# Substitutions in a minibinder designed against SecB

Target, the protein-export chaperone SecB from the Bacillus cereus group: MNRESYEFFIEAVDFKKVEVVSLESRQNENFQPEGKMLDVYLDHKIKDEVVMDGVEMEVKVEFNAFAHKCQDELPNSPGKISDEDKLFEVKFVLKLLYYLNLEDNKKLLIEISNDQEIIDTFVNKNVPINVWPYAREIISNITMKMGFPPLMIPPYKSPVYYGE

Starting binder, 85 residues: MEEPLEIEGGTVERAELIEDDDGDLAWLVEARIDGRDYRFLISAESSASGFGVFVRWDLDSPDAAEQFERQLEIVRRIKDLLDAR

This is the structural model for those sequences.
Amino acid sequence: MNRESYEFFIEAVDFKKVEVVSLESRQNENFQPEGKMLDVYLDHKIKDEVVMDGVEMEVKVEFNAFAHKCQDELPNSPGKISDEDKLFEVKFVLKLLYYLNLEDNKKLLIEISNDQEIIDTFVNKNVPINVWPYAREIISNITMKMGFPPLMIPPYKSPVYYGE
Amino acid sequence: MEEPLEIEGGTVERAELIEDDDGDLAWLVEARIDGRDYRFLISAESSASGFGVFVRWDLDSPDAAEQFERQLEIVRRIKDLLDAR
């Protein structure tokens, strides 16, 4: 991928808003953790395909955080943990809306926005930076309201193509 | 992994690439950071927007929130090193 094309795309992209598409949380009131040591699973991933509609780009990110009883061996998959073994689970989908600024080069911007490599790079490098503060607030707020220490995910930093 | 990886405050003693039950790749990691032993399961998928991870959390610890946050920062550094290989 051409770095100049990516930098041009980023300069044209304007982050407009975040919407909560879905939010589910559950605390297992009958859970009896031994010694209150837990294993916590945290994951996020892109949900569905990126939607391009004219000058608008929508990206969905799904987050999943749950805590479960400690095991001698870490589970190989979150799917091995049944709901009864989870002390709590927080799952949500955030939708980010971006606007492509067509002010100076709308035909070129449209051509670049149809470049799947540029879109994939943006989704992998920039979208997490934009969505992370919202996910951090949601996860910490909900776990604190459940009566636990707030589950604090650290700030996201590590764009491959953005400055050091 | 043929040799331990150096990171801030310690080393990654072992990282084994495994396939989870869903067919996704993950690193099973053993590390020693600031005199403590850790075991992590860290997603190795090339989806660069995210990672799945299991970490230990002690609810009775007076620094429980800081403990979890620090472990995830360590996980992120380890994943960056492993993904770069």

The binder's fifth strand paired with the target strand running from Leu38 to His44. Its helix lay against target Pro149 to Pro155, and its second and fourth strands approached the target loop around Asn76. Nothing was measured: all structures and outcomes came from computational prediction. Each step altered the template, meaning the best binder up to that point.

## Step 1: Trp57 to Tyr, Leu59 to Pro

This change seemed to hurt predicted binding. Trp57 had packed against target Val40, Phe88, Pro149 and Leu151, and Leu59 had shared a backbone hydrogen bond with target Lys36. The variant could not be placed reliably. Proline lacks an amide hydrogen and may have disturbed the end of the strand pairing.

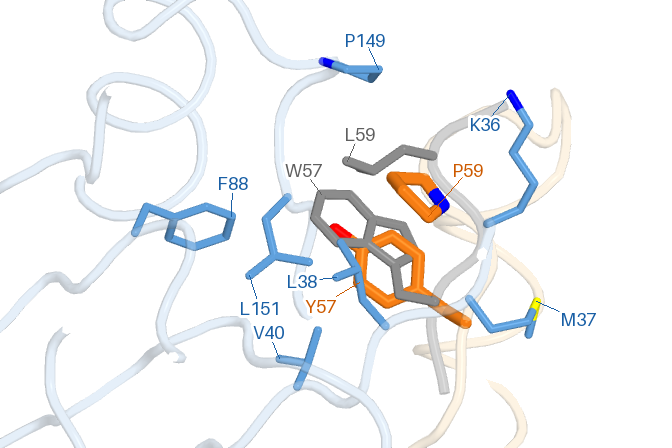
Trp57 to Tyr and Leu59 to Pro near target Lys36, Leu38 and Pro149, with old side chains gray, new ones orange and target residues blue. Here and below, any dashes link polar atoms that lie close in one sampled model; the text follows the consensus of the predictions, so the two can differ.

## Step 2: Ser49 to Ala, Arg56 to Val

Under this variant, the modelled interaction was disfavoured. Arg56 had formed a salt bridge with target Asp39 and a hydrogen bond to the backbone of target Gln71. Valine, short and uncharged, only packed against target Met37. In the loop, Ala49 lost serine's contacts with target His44 and Ile46, apart from grazing the histidine.

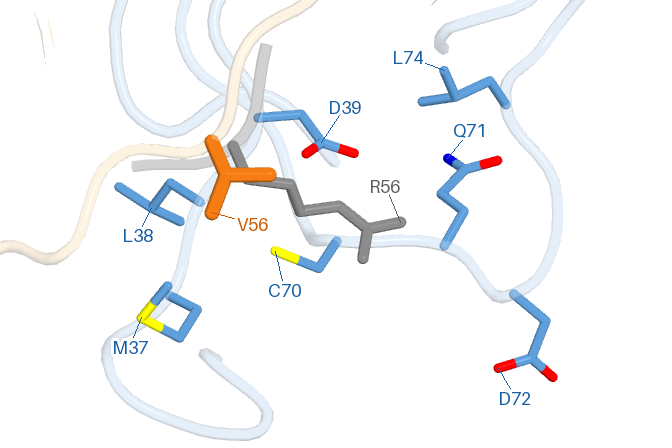
Arg56 to Val beside target Met37, Asp39 and Gln71.

## Step 3: Val53 to Ser, Glu73 to Thr

Benchmarked against the template, this variant ranked lower for predicted binding. Ser53 kept the backbone pairing with target Leu42, although serine suits a strand less well than valine. On the helix, the shorter Thr73 scarcely reached target Pro154, against which glutamate had rested.

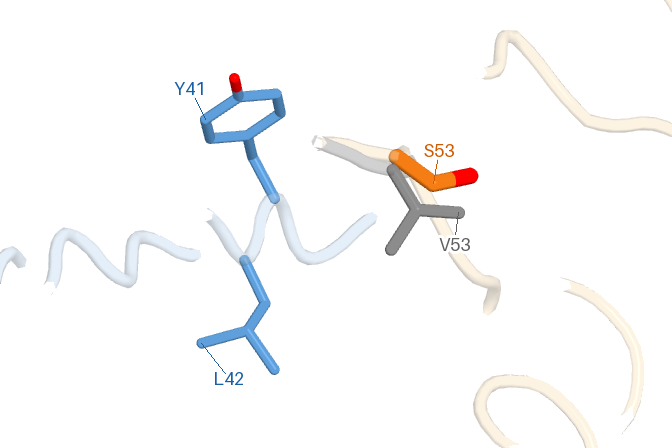
Val53 to Ser beside target Tyr41 and Leu42.

## Step 4: Asp20 to Leu, Phe54 to Trp

The computed verdict was a gain. In the fifth strand, Trp54 kept phenylalanine's packing against target Tyr41, His68, Pro75 and Pro78, and added a hydrogen bond to His68, which a phenyl ring cannot supply. In the second strand, Leu20 touched target Asn76 as aspartate had, perhaps at a lower cost in shedding water. Both substitutions entered the template.

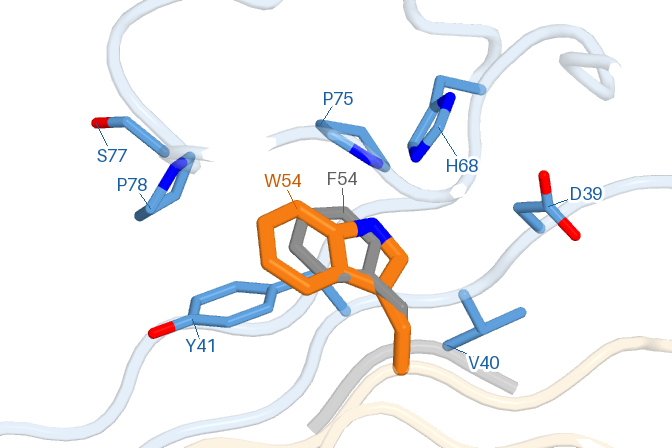
Phe54 to Trp among target Tyr41, His68, Pro75 and Pro78.

## Step 5: Asp60 to Asn, Glu69 to Pro

The change appeared to weaken predicted binding. Two salt bridges disappeared, from binder Asp60 to target Lys36 and from binder Glu69 to target Arg136. Pro69 retained only a contact with target Met152 and may also have strained the helix.

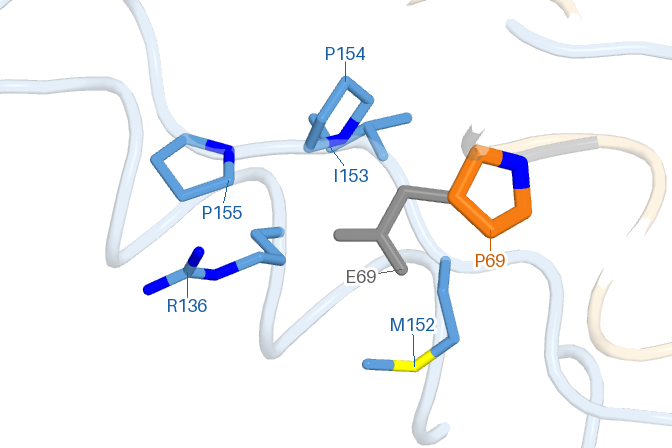
Glu69 to Pro near target Arg136, Met152 and Pro154.

## Step 6: Phe51 to Asp, Val53 to Leu

With this pair, the computed interaction was strongly disfavoured. Phe51 had packed against target His44 and paired with its backbone. Asp51 made only glancing contacts, and its charge may have been unwelcome near target Asp43. Leu53 preserved the pairing with target Leu42.

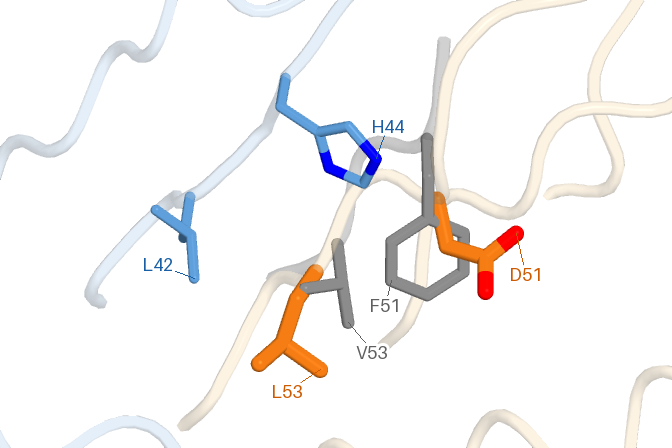
Phe51 to Asp and Val53 to Leu beside target Leu42 and His44.

## Step 7: Leu41 to Tyr, Leu72 to Ile

Compared with the template, this variant ranked higher for predicted binding. In the binder's fourth strand, Tyr41 traded leucine's contact with target Leu74 for packing on target Pro75 and a hydrogen bond to the backbone of target Glu73. Binder Asp21 and Asp22 gained hydrogen bonds to target Ser77. On the helix, Ile72 kept target Pro154 but lost Ile153, so tyrosine looked the likelier contributor, without proof. Both were carried forward.

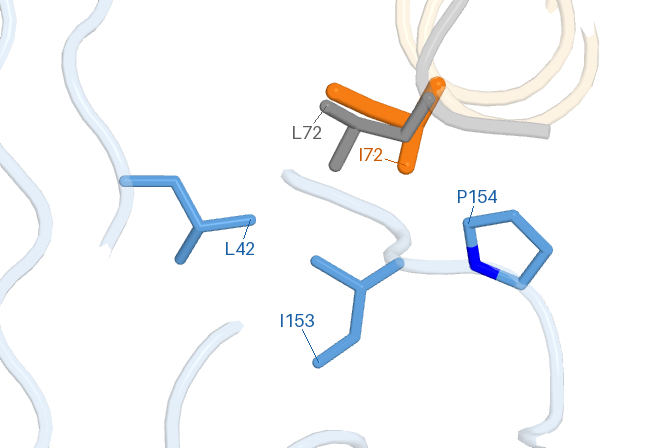
Leu72 to Ile near target Leu42, Ile153 and Pro154.

## Step 8: Phe51 to Arg, Arg56 to Phe

The predicted verdict was a large loss. No dependable binding arrangement emerged, so the new contacts could not be read. The swap removed both the ring that had lain on target His44 and the charge that had paired with target Asp39.

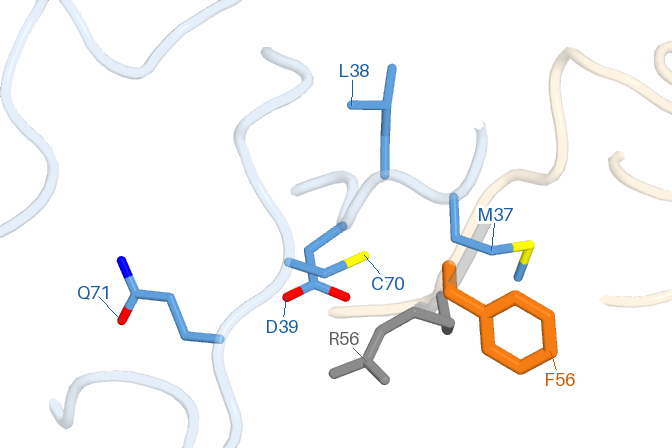
Arg56 to Phe near target Met37, Asp39 and Cys70.

## Step 9: Ile72 to Leu, Arg76 to Phe

This change seemed to do little to predicted binding. Leu72 regained target Ile153. Further along the helix, Phe76 packed against target Trp132 and Pro154 as arginine had, but lost the hydrogen bonds to the backbone of target Pro154 and Pro155. The effects may have cancelled, and the template stayed unchanged.

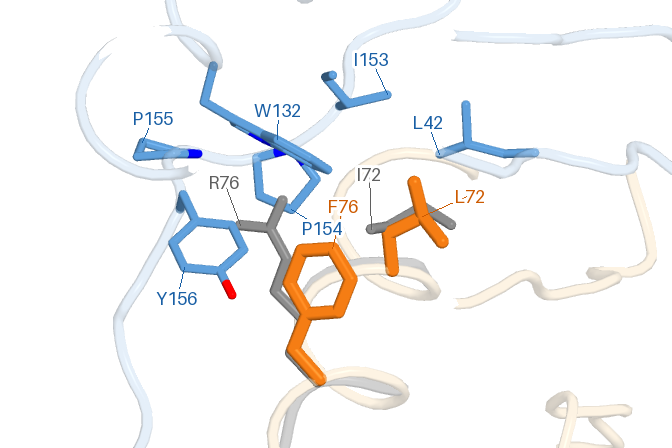
Arg76 to Phe and Ile72 to Leu near target Trp132, Ile153 and Pro154.

## Step 10: Trp57 to Leu, Ile72 to Leu

Under this variant, the modelled interaction was favoured. Leu72 reached target Leu42 and Ile153 as well as Pro154, suggesting a better fit than isoleucine to this hydrophobic patch. Leu57 kept the backbone pairing with target Leu38 and the packing on Val40, but gave up target Phe88, Pro149 and Leu151. That shrinkage offered no obvious explanation for the gain. Both leucines joined the template.

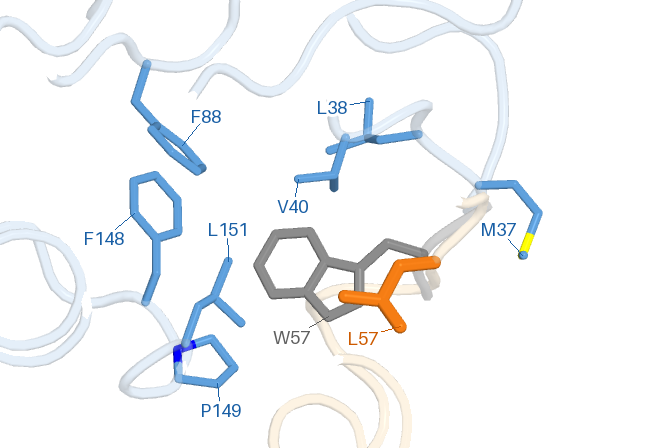
Trp57 to Leu near target Leu38, Val40, Phe88 and Leu151.

## Step 11: Ile18 to Ser, Val53 to Ile

Set against the template, this variant ranked far lower for predicted binding. Ile18, in the second strand, had packed on target Leu74, whereas the small, polar serine found no stable partner. Ile53 still paired with target Leu42, but the binder shifted and its Leu20 left target Pro75 and Ser77.

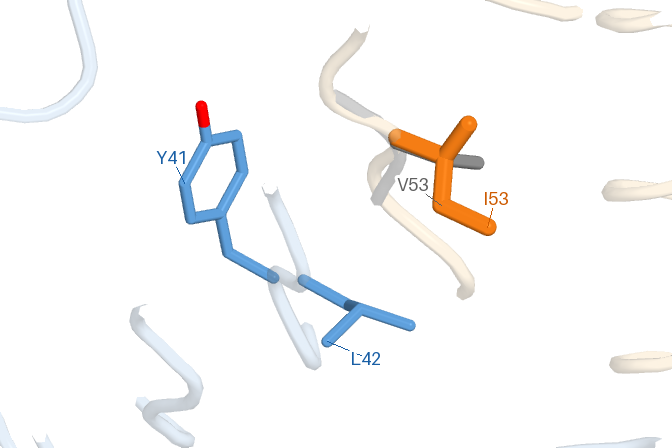
Val53 to Ile beside target Tyr41 and Leu42.

## Step 12: Leu20 to Asp, Trp54 to Phe

The computed verdict was a loss. Phe54 touched more target residues than tryptophan but lacked the hydrogen bond to target His68. Asp20 lost target Pro75, and binder Asp21 lost its hydrogen bonds to target Ser77. This reversal of step 4 again supported leucine and tryptophan as a pair, without separating them.

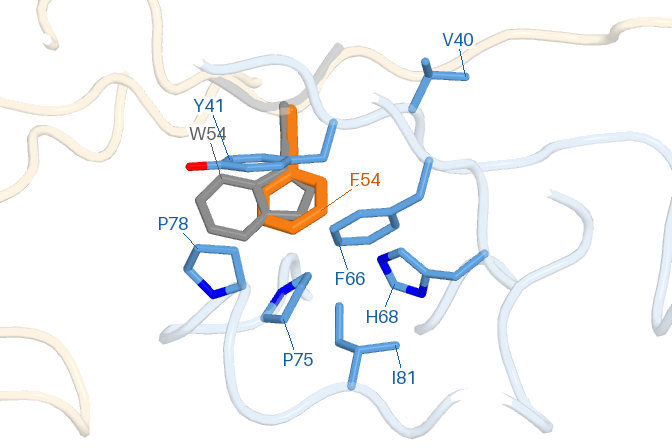
Trp54 to Phe among target Tyr41, Phe66, His68 and Pro78.

## Step 13: Asp58 to Gly, Glu69 to Tyr

The change appeared to hurt predicted binding badly. Gly58 removed a loop salt bridge to target Lys36 and probably added flexibility. Tyr69 spread across target Met152 to Pro155 but lost the salt bridge to target Arg136. As in step 5, two charge pairs went together, and here broader packing did not compensate.

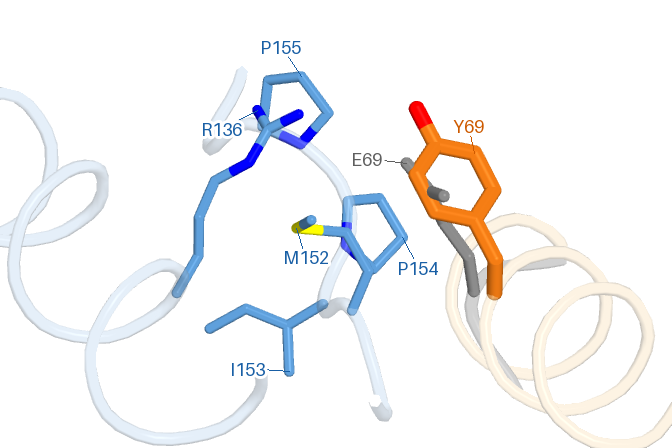
Glu69 to Tyr near target Arg136 and Met152 to Pro155.

## Step 14: Tyr41 to Gln, Val53 to Ile

With these substitutions, the computed interaction was disfavoured. Binder Gln41 touched target Leu74 but reproduced neither tyrosine's hydrogen bond to target Glu73 nor its packing on Pro75. Ile53 again kept the backbone pairing, so its contacts did not reveal its share of the loss.

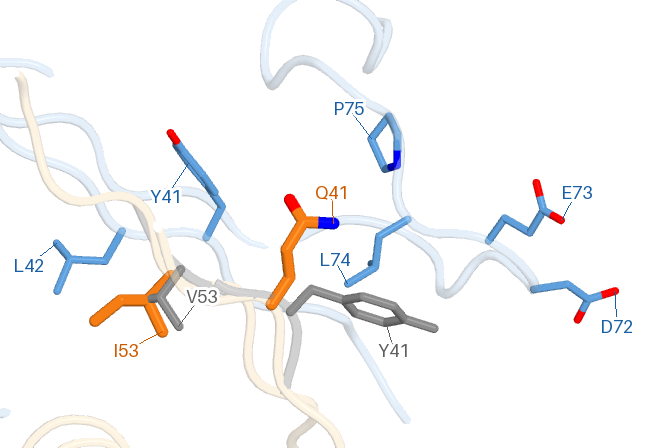
Binder Tyr41 to Gln and Val53 to Ile near target Leu42, Glu73, Leu74 and Pro75.

## Step 15: Arg56 to Gln, Leu72 to Ile

Benchmarked against the template, this variant ranked far lower for predicted binding. Neutral Gln56 lost the salt bridge to target Asp39 and the hydrogen bond to target Gln71. Ile72 withdrew from target Leu42 and Ile153. Because isoleucine had been tolerated in step 7, losing arginine was plausibly the larger cost.

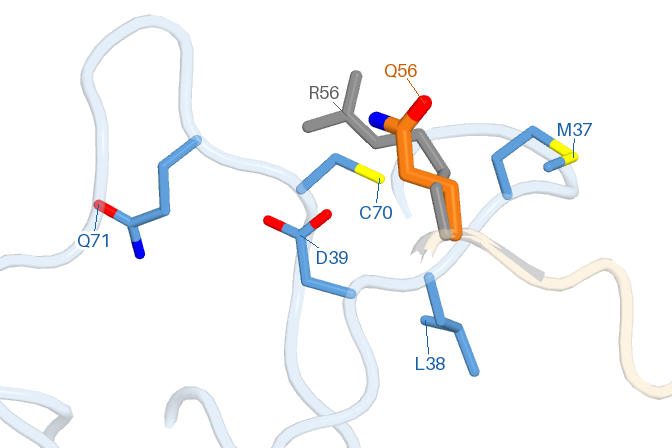
Arg56 to Gln beside target Asp39, Cys70 and Gln71.

## What the predictions favoured against SecB

The best design came from step 10 and carried Leu20, Tyr41, Trp54 and Leu57. Its modelled interface was confident, and its predicted binding ranked far above the start.

Final binder: MEEPLEIEGGTVERAELIELDDGDLAWLVEARIDGRDYRFYISAESSASGFGVWVRLDLDSPDAAEQFERQLEIVRRIKDLLDAR

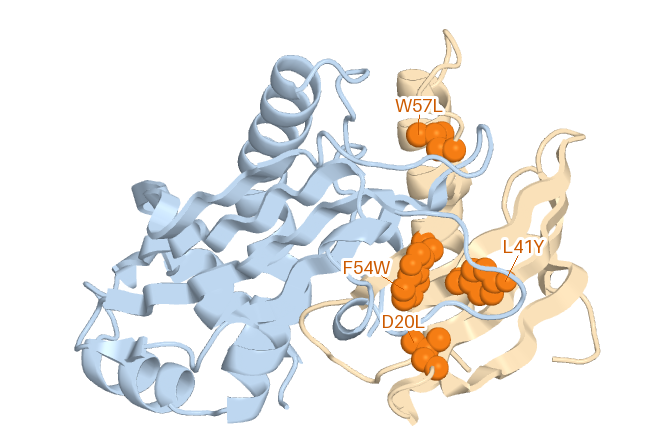
The final complex, with the target pale blue, the binder pale orange and side chains that differ from the start as orange spheres.

Substitutions always came in pairs, so single-position preferences remained inferences. The predictions favoured a binder strand paired with target Leu38 to His44, carrying an aromatic ring at 51, valine at 53, a hydrogen-bonding tryptophan at 54 and arginine at 56 for target Asp39. Leucine sufficed at 57. Against the target loop from Glu73 to Ser77, they favoured hydrophobic binder residues at 18 and 20 and tyrosine at 41. On the binder helix, they favoured leucine at 72 for the hydrophobic patch and glutamate at 69 for target Arg136, with acidic loop residues near target Lys36.

Variants fared worse when they broke those salt bridges, put a charge at binder position 51, replaced Val53, or introduced proline at 59 or 69. Touching more of the target was not in itself enough.